The target was a VOC family protein from Actinomycetota, possibly one domain of a longer chain. The site spanned two helical segments and neighbouring strands and loops, mixing charged side chains with small residues.

Target sequence: MPEQPATISYIELPATELKDTKSFYTAVFGWSWVDYGPNYAAFAGAGIDGGFNTEATPATPHESGAESSNGPFVLFAANDLGAMERKIRDAGGEIVSGPYAYPGGNRFHFRDPSGNILGVYKSG

Starting antibody Fv: VH: QVQLVQSGAEVKKPGSSVKVSCKASGYDFRMFEIHWVRQAPGQGLEWMGVISIKSGRTDYNQRFKGRVTITADESTSTAYMELSSLRSEDTAVYYCARANPRSRYADYWGQGTLVTVSS VL: DIVMTQTPLSLSVTPGQPASISCRSSRSLEDSDGNTLLHWYLQKPGQSPQLLIYKVSMRDIGVPDRFSGSGSGTDFTLKISRVEAEDVGVYYCSQGLEYPVTFGQGTKLEIK

A model of the two together, with the target as the first chain:
Amino acid sequence: MPEQPATISYIELPATELKDTKSFYTAVFGWSWVDYGPNYAAFAGAGIDGGFNTEATPATPHESGAESSNGPFVLFAANDLGAMERKIRDAGGEIVSGPYAYPGGNRFHFRDPSGNILGVYKSG
Amino acid sequence: QVQLVQSGAEVKKPGSSVKVSCKASGYDFRMFEIHWVRQAPGQGLEWMGVISIKSGRTDYNQRFKGRVTITADESTSTAYMELSSLRSEDTAVYYCARANPRSRYADYWGQGTLVTVSS
Amino acid sequence: DIVMTQTPLSLSVTPGQPASISCRSSRSLEDSDGNTLLHWYLQKPGQSPQLLIYKVSMRDIGVPDRFSGSGSGTDFTLKISRVEAEDVGVYYCSQGLEYPVTFGQGTKLEIK
Repeated sequence: MPEQPATISYIELPATELKDTKSFYTAVFGWSWVDYGPNYAAFAGAGIDGGFNTEATPATPHESGAESSNGPFVLFAANDLGAMERKIRDAGGEIVSGPYAYPGGNRFHFRDPSGNILGVYKSG
Repeated sequence: QVQLVQSGAEVKKPGSSVKVSCKASGYDFRMFEIHWVRQAPGQGLEWMGVISIKSGRTDYNQRFKGRVTITADESTSTAYMELSSLRSEDTAVYYCARANPRSRYADYWGQGTLVTVSS
Repeated sequence: DIVMTQTPLSLSVTPGQPASISCRSSRSLEDSDGNTLLHWYLQKPGQSPQLLIYKVSMRDIGVPDRFSGSGSGTDFTLKISRVEAEDVGVYYCSQGLEYPVTFGQGTKLEIK
């Protein structure tokens, strides 16, 4: 059988602690969890597998008010940016920029409980 | 459906104390601060103090000289503000507000509790 | 304590006309992360305060785009491009940089 092209299959993010992280992503995105010891939790339901590692440090924010990460930037698709903004804020996240228009649609960026900066977009 | 529901209006005599409750619902209580702000009749807003729910840490406006005590019960998602040694000048509407702990903007406010201090 | 000074303290505006409210702080409101912690609230008659704008220019969910905030350092402005009857009330600026949290004196907006 021919070797298939490599694909992105797993994403690992830093966390300051797992309890707040699991609570946030469950409340906002409905993820489920499997713990692998005290320092790692794997998530499911994100469309790609991944996990949070408390032994990793969040990427240092860019200058100009920390609107994006210095590393890979994760974006979530949503149909209603206002509803997502409210969920994120009510779960303890903070909106750091937007919503604003860009060639792919509209988006905003948020900070999660560990200081990771991520985004939510709506096509259009 | 974020709500902050405060206890009802109170009439108090000078020298007594009042304790106002603020029951939060519809959000992750631990992830926010609860601030207390009062407004005397016809006056502006006056910050009284804050509690960080996660850490239990409080901070108070020194103008009240130790007369204010703010507490919270995480199991009931309820914050409390107690003002002691009441004076007629303490007649005001007392608000609780949920605030972002990083930037300290208050995006949800309780309905207010009128406390009247009279002889 | 950081002193917040609003001008004017009262405005009377014809419907459909713009309004502008100034807020000055006694010190810079920039935090160590480069955020400016200046916020605007509206208290409509008989109601609790409500958040309009946070961090200078971020409109809260549901706030119409005719409200805009600007400024930096110690000088900040709230603008309403076209005043409507529902905008009546008292506007407050506030700083979130340090305790005690402090508010401006309020600016009462009325329709004439």

All structures and effects on binding were computed predictions, not measurements. Numbering ran sequentially along each chain. Binder residues are labelled heavy or light, and all others are the target's. Each mutant was compared with the working design, the best so far.

The first mutant changed heavy asparagine 100, which grazed Gly93 and Glu94, to tyrosine. The predicted binding outlook was strongly negative. No reliable pose emerged, perhaps because the ring lacked room.

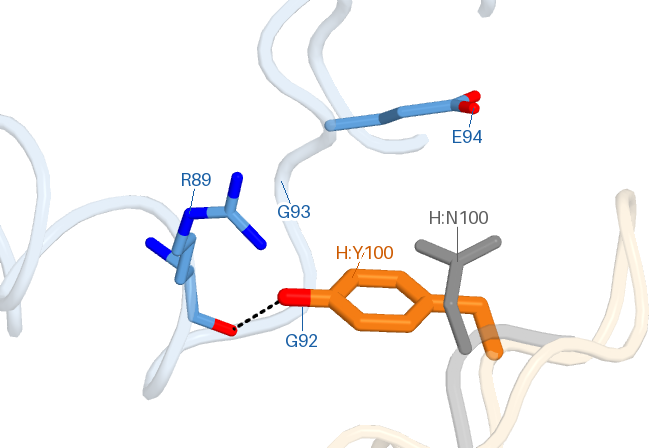
Heavy asparagine 100 (gray) to tyrosine (orange), with target Arg89, Gly92, Gly93 and Glu94 (blue). Each close-up shows one of several predicted models, with close polar atoms joined by dashes; the description keeps to bonds found in a majority of the models.

Heavy tyrosine 27, resting on Asp90, was changed to arginine, and heavy arginine 102, salt-bridged to Glu94 but close to Arg111, to leucine. There was reason to expect much weaker binding. The complex could not be modelled with confidence, and neither edit could be singled out.

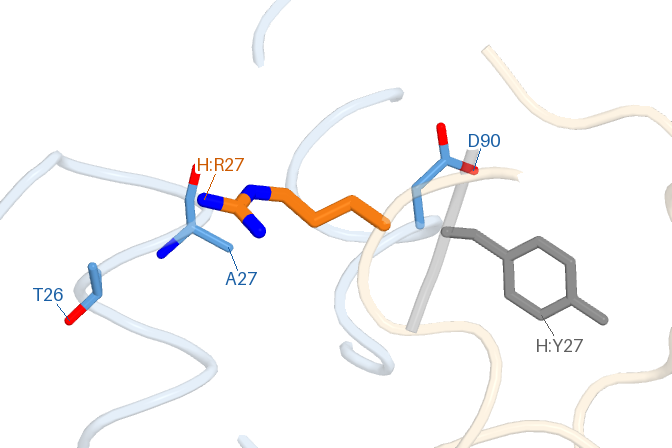
Heavy tyrosine 27 to arginine, overlaid on the earlier pose, with Thr26, Ala27 and Asp90.

Heavy tyrosine 105, at the edge of Arg89 and Glu94, was changed to arginine. This mutant ranked below the working design in predicted binding. The arginine paired with Glu94, but heavy Ser103 lost its hydrogen bond there and heavy Arg98 neared Arg89, suggesting crowded positive charge.

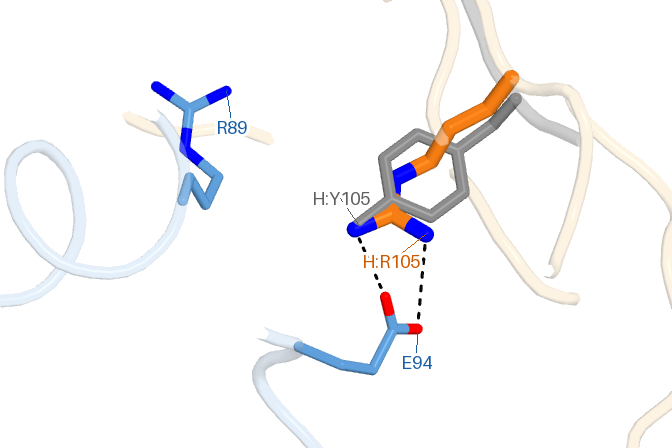
Heavy tyrosine 105 to arginine, with Arg89 and Glu94.

Heavy arginine 30 was changed to tyrosine and heavy arginine 102 to phenylalanine. They had formed salt bridges with Asp20 and Glu94, respectively, while lying near Lys19 and Arg111. The computed outlook was positive, and both edits were kept. The tyrosine lay against Lys19 and the phenylalanine against Glu94, Arg111 and Pro113. Replacing like-charge repulsion with ring packing probably outweighed the lost bridges.

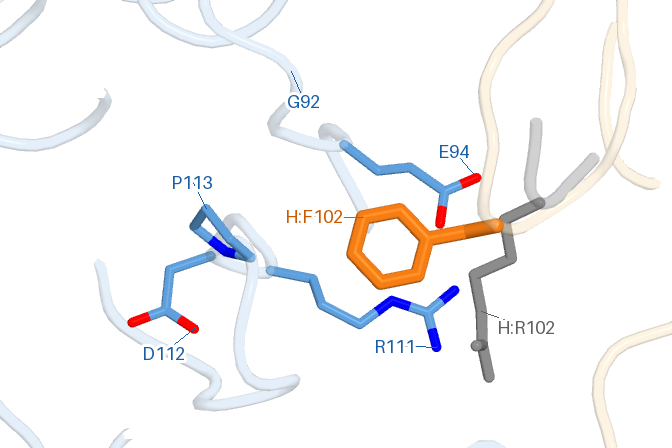
Heavy arginine 102 to phenylalanine, with Glu94, Arg111 and Pro113.

Heavy phenylalanine 32, lying on Asp90 and Gly92, was changed to tyrosine, and light glutamate 30, brushing Ser64, to threonine. Binding was expected to be much weaker. The tyrosine hydrogen-bonded to the Arg89 backbone but left Asp90, and the threonine made no lasting contact. These shifts did not readily explain so large a drop.

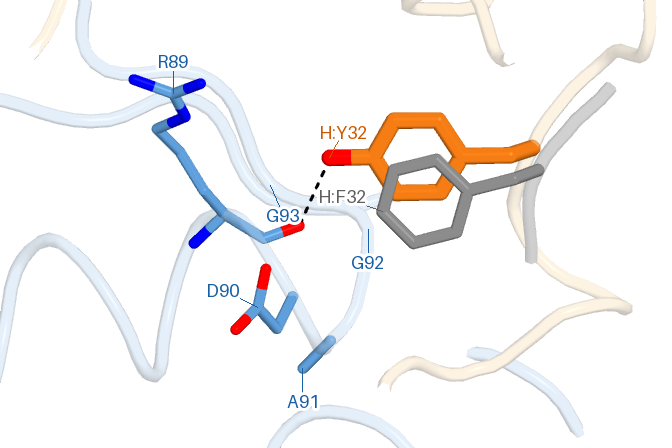
Heavy phenylalanine 32 to tyrosine, with Arg89, Asp90 and Gly92.

Heavy glycine 26, marginally in contact with Asp90, was changed to alanine. Predicted binding ranked alongside the working design, which was retained. The alanine stayed equally peripheral.

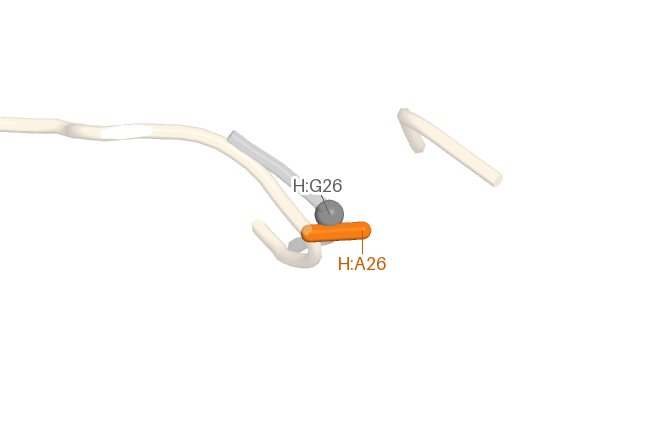
Heavy glycine 26 to alanine, with no target residue near enough to draw.

Heavy aspartate 28, hydrogen-bonded to Ser23 and the Asp90 backbone, was changed to isoleucine. Light aspartate 33, bonded through backbone contacts to Ser64 and Gly65, was changed to glutamate. The predicted outlook was favorable, and both edits were carried forward. The isoleucine kept the backbone bond and packed against Ala91, while the longer glutamate formed a salt bridge with Arg111. Heavy Tyr30 also gained hydrogen bonds to Asp20 and Ser23. Either edit could have supplied the gain.

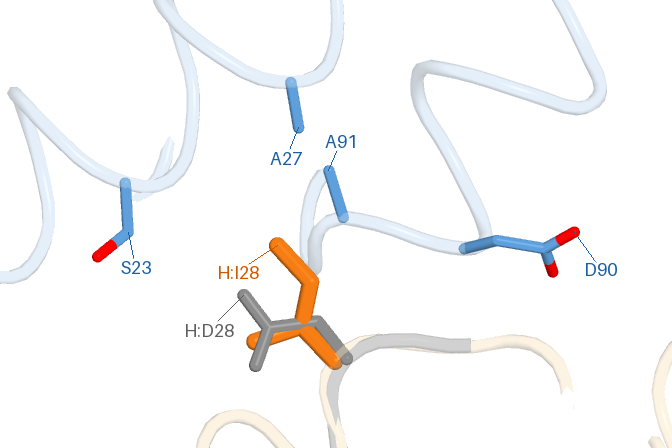
Heavy aspartate 28 to isoleucine, with Ser23, Asp90 and Ala91.

Heavy isoleucine 28, against Asp90 and Ala91, was changed to leucine, and light framework tyrosine 54, hydrogen-bonded to the Ile95 backbone, to arginine. There was reason to expect weaker binding. Both retained those contacts, but the leucine also met Ser23, which heavy Tyr30 lost. Its different branching may have displaced that neighbour.

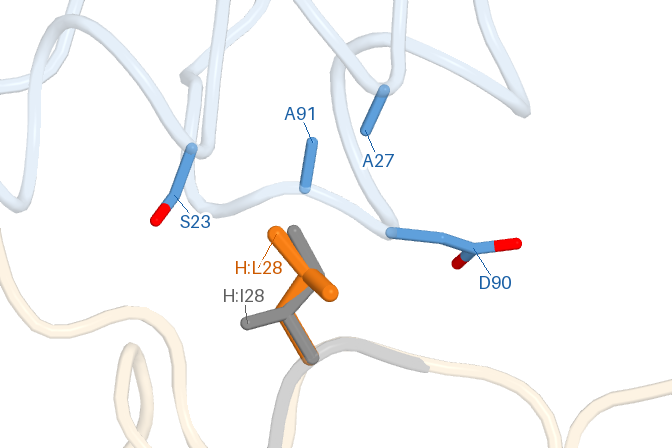
Heavy isoleucine 28 to leucine, with Ser23, Asp90 and Ala91.

Heavy phenylalanine 102, packed against Glu94, Arg111 and Pro113, was changed to methionine, and light glycine 34, backbone-bonded to Gly65, to lysine. The mutant was predicted to rank level with the working design and was not adopted. The methionine covered Gly93, Glu94 and Arg111, apparently standing in for the ring, while the lysine only skimmed the Gly65 loop.

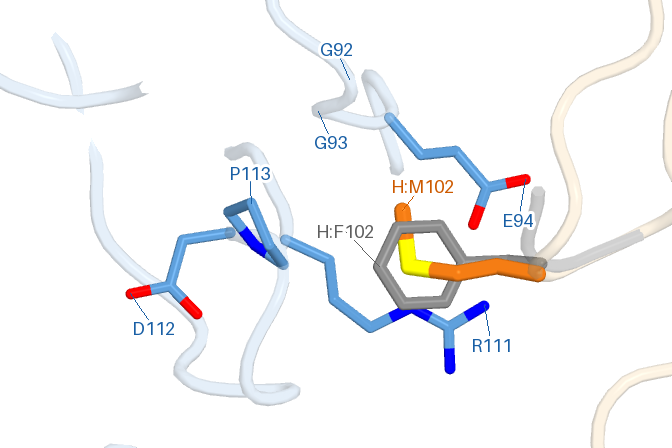
Heavy phenylalanine 102 to methionine, with Gly93, Glu94, Arg111 and Pro113.

Heavy proline 101, grazing Gly92, and light tyrosine 54, bonded to Ile95, were each changed to arginine. The computed outlook was neutral, and neither was kept. Heavy Arg101 scarcely reached Asp20 and Pro113, and light Arg54 preserved the Ile95 bond. This hinted that the leucine had caused the earlier loss with light Arg54.

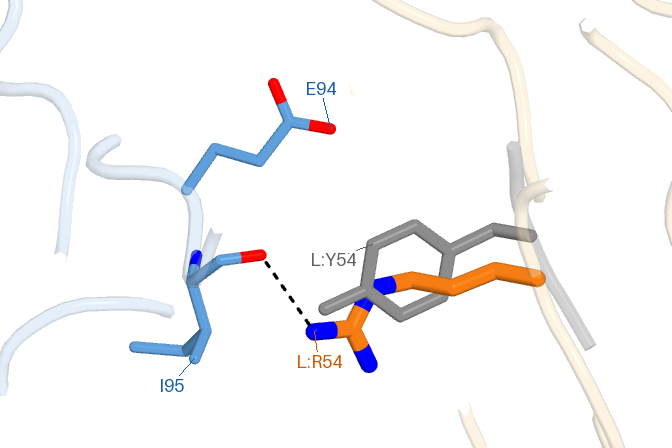
Light tyrosine 54 to arginine, with Glu94 and Ile95.

Heavy methionine 31, lying against Asp20, Gly92 and Pro113, was changed to phenylalanine, and light asparagine 35, just reaching Gly65 and Arg111, to glycine. Much weaker binding was expected. The ring spread onto Ser23 and Ala91, heavy Tyr30 lost Lys19 and Ser23, and the glycine made no stable contact. Crowding by the ring was one possible cause.

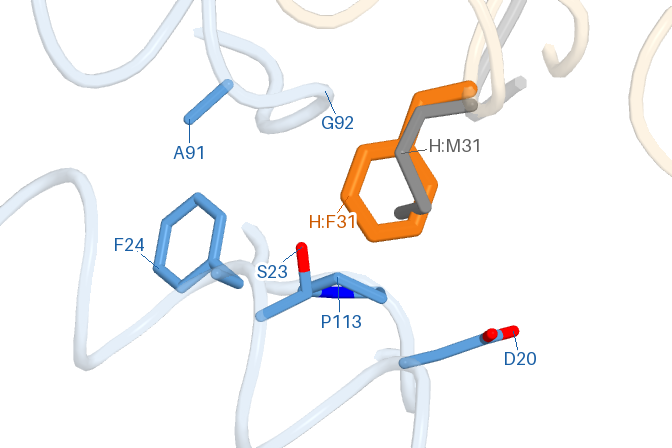
Heavy methionine 31 to phenylalanine, with Asp20, Ser23, Ala91 and Gly92.

Heavy tyrosine 30, contacting Lys19, Asp20 and Ser23, was changed to arginine, and heavy phenylalanine 102, on Glu94, Arg111 and Pro113, to tyrosine. Predicted binding fell below that of the working design. The arginine regained Asp20 as a salt-bridge partner but faced Lys19, and the tyrosine lacked the Pro113 contact. Either change could have been costly.

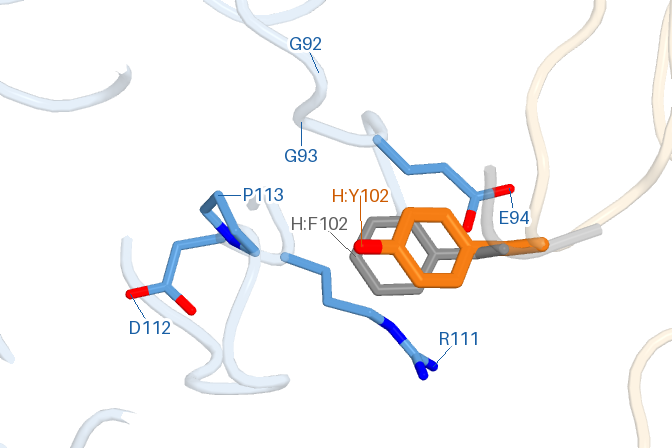
Heavy phenylalanine 102 to tyrosine, with Glu94, Arg111 and Pro113.

Heavy tyrosine 27, on Asp90, was changed to valine, and heavy methionine 31, on Asp20, Gly92 and Pro113, to glutamate. The predicted outlook was very poor. No dependable pose was found. Losing the ring or placing an acid beside Asp20 might each have been responsible.

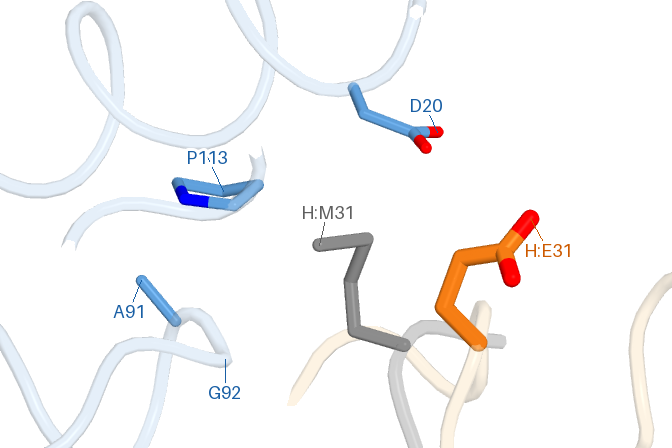
Heavy methionine 31 to glutamate, overlaid on the earlier pose, with Asp20, Gly92 and Pro113.

Heavy methionine 31, with those same contacts, was changed to asparagine. There was reason to expect stronger binding, and this mutant became the working design. The amide hydrogen-bonded to Ser23 and the backbones of Asp20 and Ala91, linking both helical segments. Heavy Tyr30 exchanged its hydrogen bonds for one to Glu17, and heavy Ile28 reached Ala27. A small, neutral, polar side chain seemed to suit this spot.

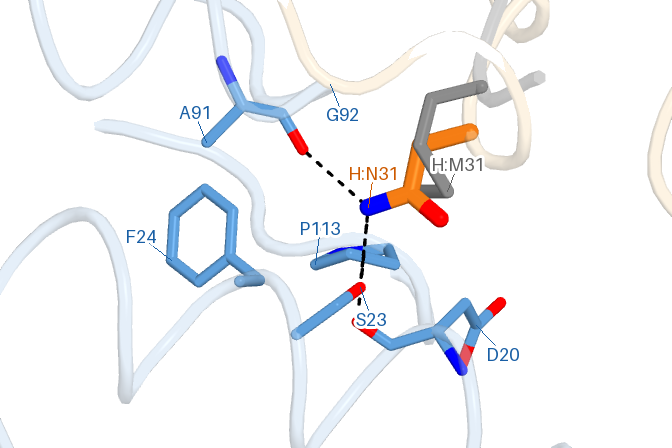
Heavy methionine 31 to asparagine, with Asp20, Ser23 and Ala91.

Heavy tyrosine 30, now against Glu17, Lys19 and Asp20, was changed to arginine, and light aspartate 60, paired with Arg89, to glutamate. The mutant ranked far below the working design in predicted binding. The glutamate kept its salt bridge. The arginine paired with Asp20 beside Lys19 and apparently unsettled heavy Asn31, which lost its bonds to Asp20 and Ser23.

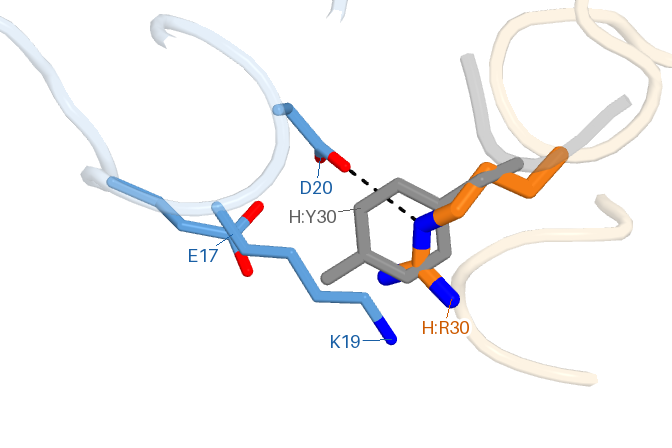
Heavy tyrosine 30 to arginine, with Glu17, Lys19 and Asp20.

Heavy tyrosine 30, with the same partners, was then changed to arginine alone. The computed outlook was strongly negative, so this edit sufficed for a large loss. The arginine again bridged to Asp20 near Lys19, heavy Asn31 lost Asp20, and heavy Ile28 left Ala27. Repulsion and disturbed neighbours probably outweighed the bridge.

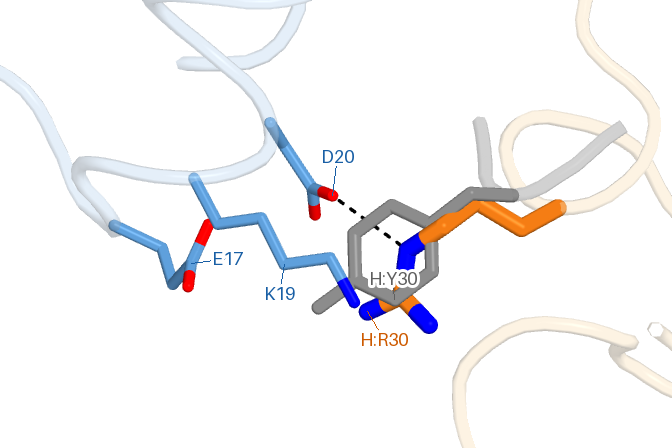
Heavy tyrosine 30 to arginine as a single edit, with Glu17, Lys19 and Asp20.

The best design carried heavy Ile28, Tyr30, Asn31 and Phe102 with light Glu33. Its interface was confidently modelled, and its predicted binding far exceeded that of the starting Fv.

Final Fv: VH: QVQLVQSGAEVKKPGSSVKVSCKASGYIFYNFEIHWVRQAPGQGLEWMGVISIKSGRTDYNQRFKGRVTITADESTSTAYMELSSLRSEDTAVYYCARANPFSRYADYWGQGTLVTVSS VL: DIVMTQTPLSLSVTPGQPASISCRSSRSLEDSEGNTLLHWYLQKPGQSPQLLIYKVSMRDIGVPDRFSGSGSGTDFTLKISRVEAEDVGVYYCSQGLEYPVTFGQGTKLEIK

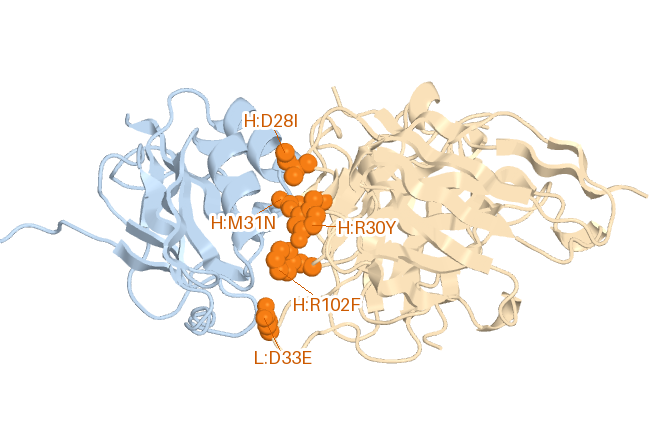
The final complex, with the target pale blue, the binder pale orange and changed side chains as orange spheres.

Overall, the predictions favored uncharged side chains where the target mixed opposite charges: tyrosine at heavy 30 beside Lys19 and Asp20, and phenylalanine, or possibly methionine, at heavy 102 beside Glu94 and Arg111. They favored a small amide at heavy 31 and, on paired evidence, isoleucine at heavy 28 and glutamate at light 33. Salt bridges persisted from heavy Lys54 to Asp20, heavy Arg98 to Asp90, light Lys55 to Glu94, and heavy Asp107 and light Asp60 to Arg89. The predictions disfavored arginine at heavy 30 or 105 and tyrosine at heavy 100. Less certainly, they argued against a ring or acid at heavy 31 and against replacing heavy Tyr27 or Phe32.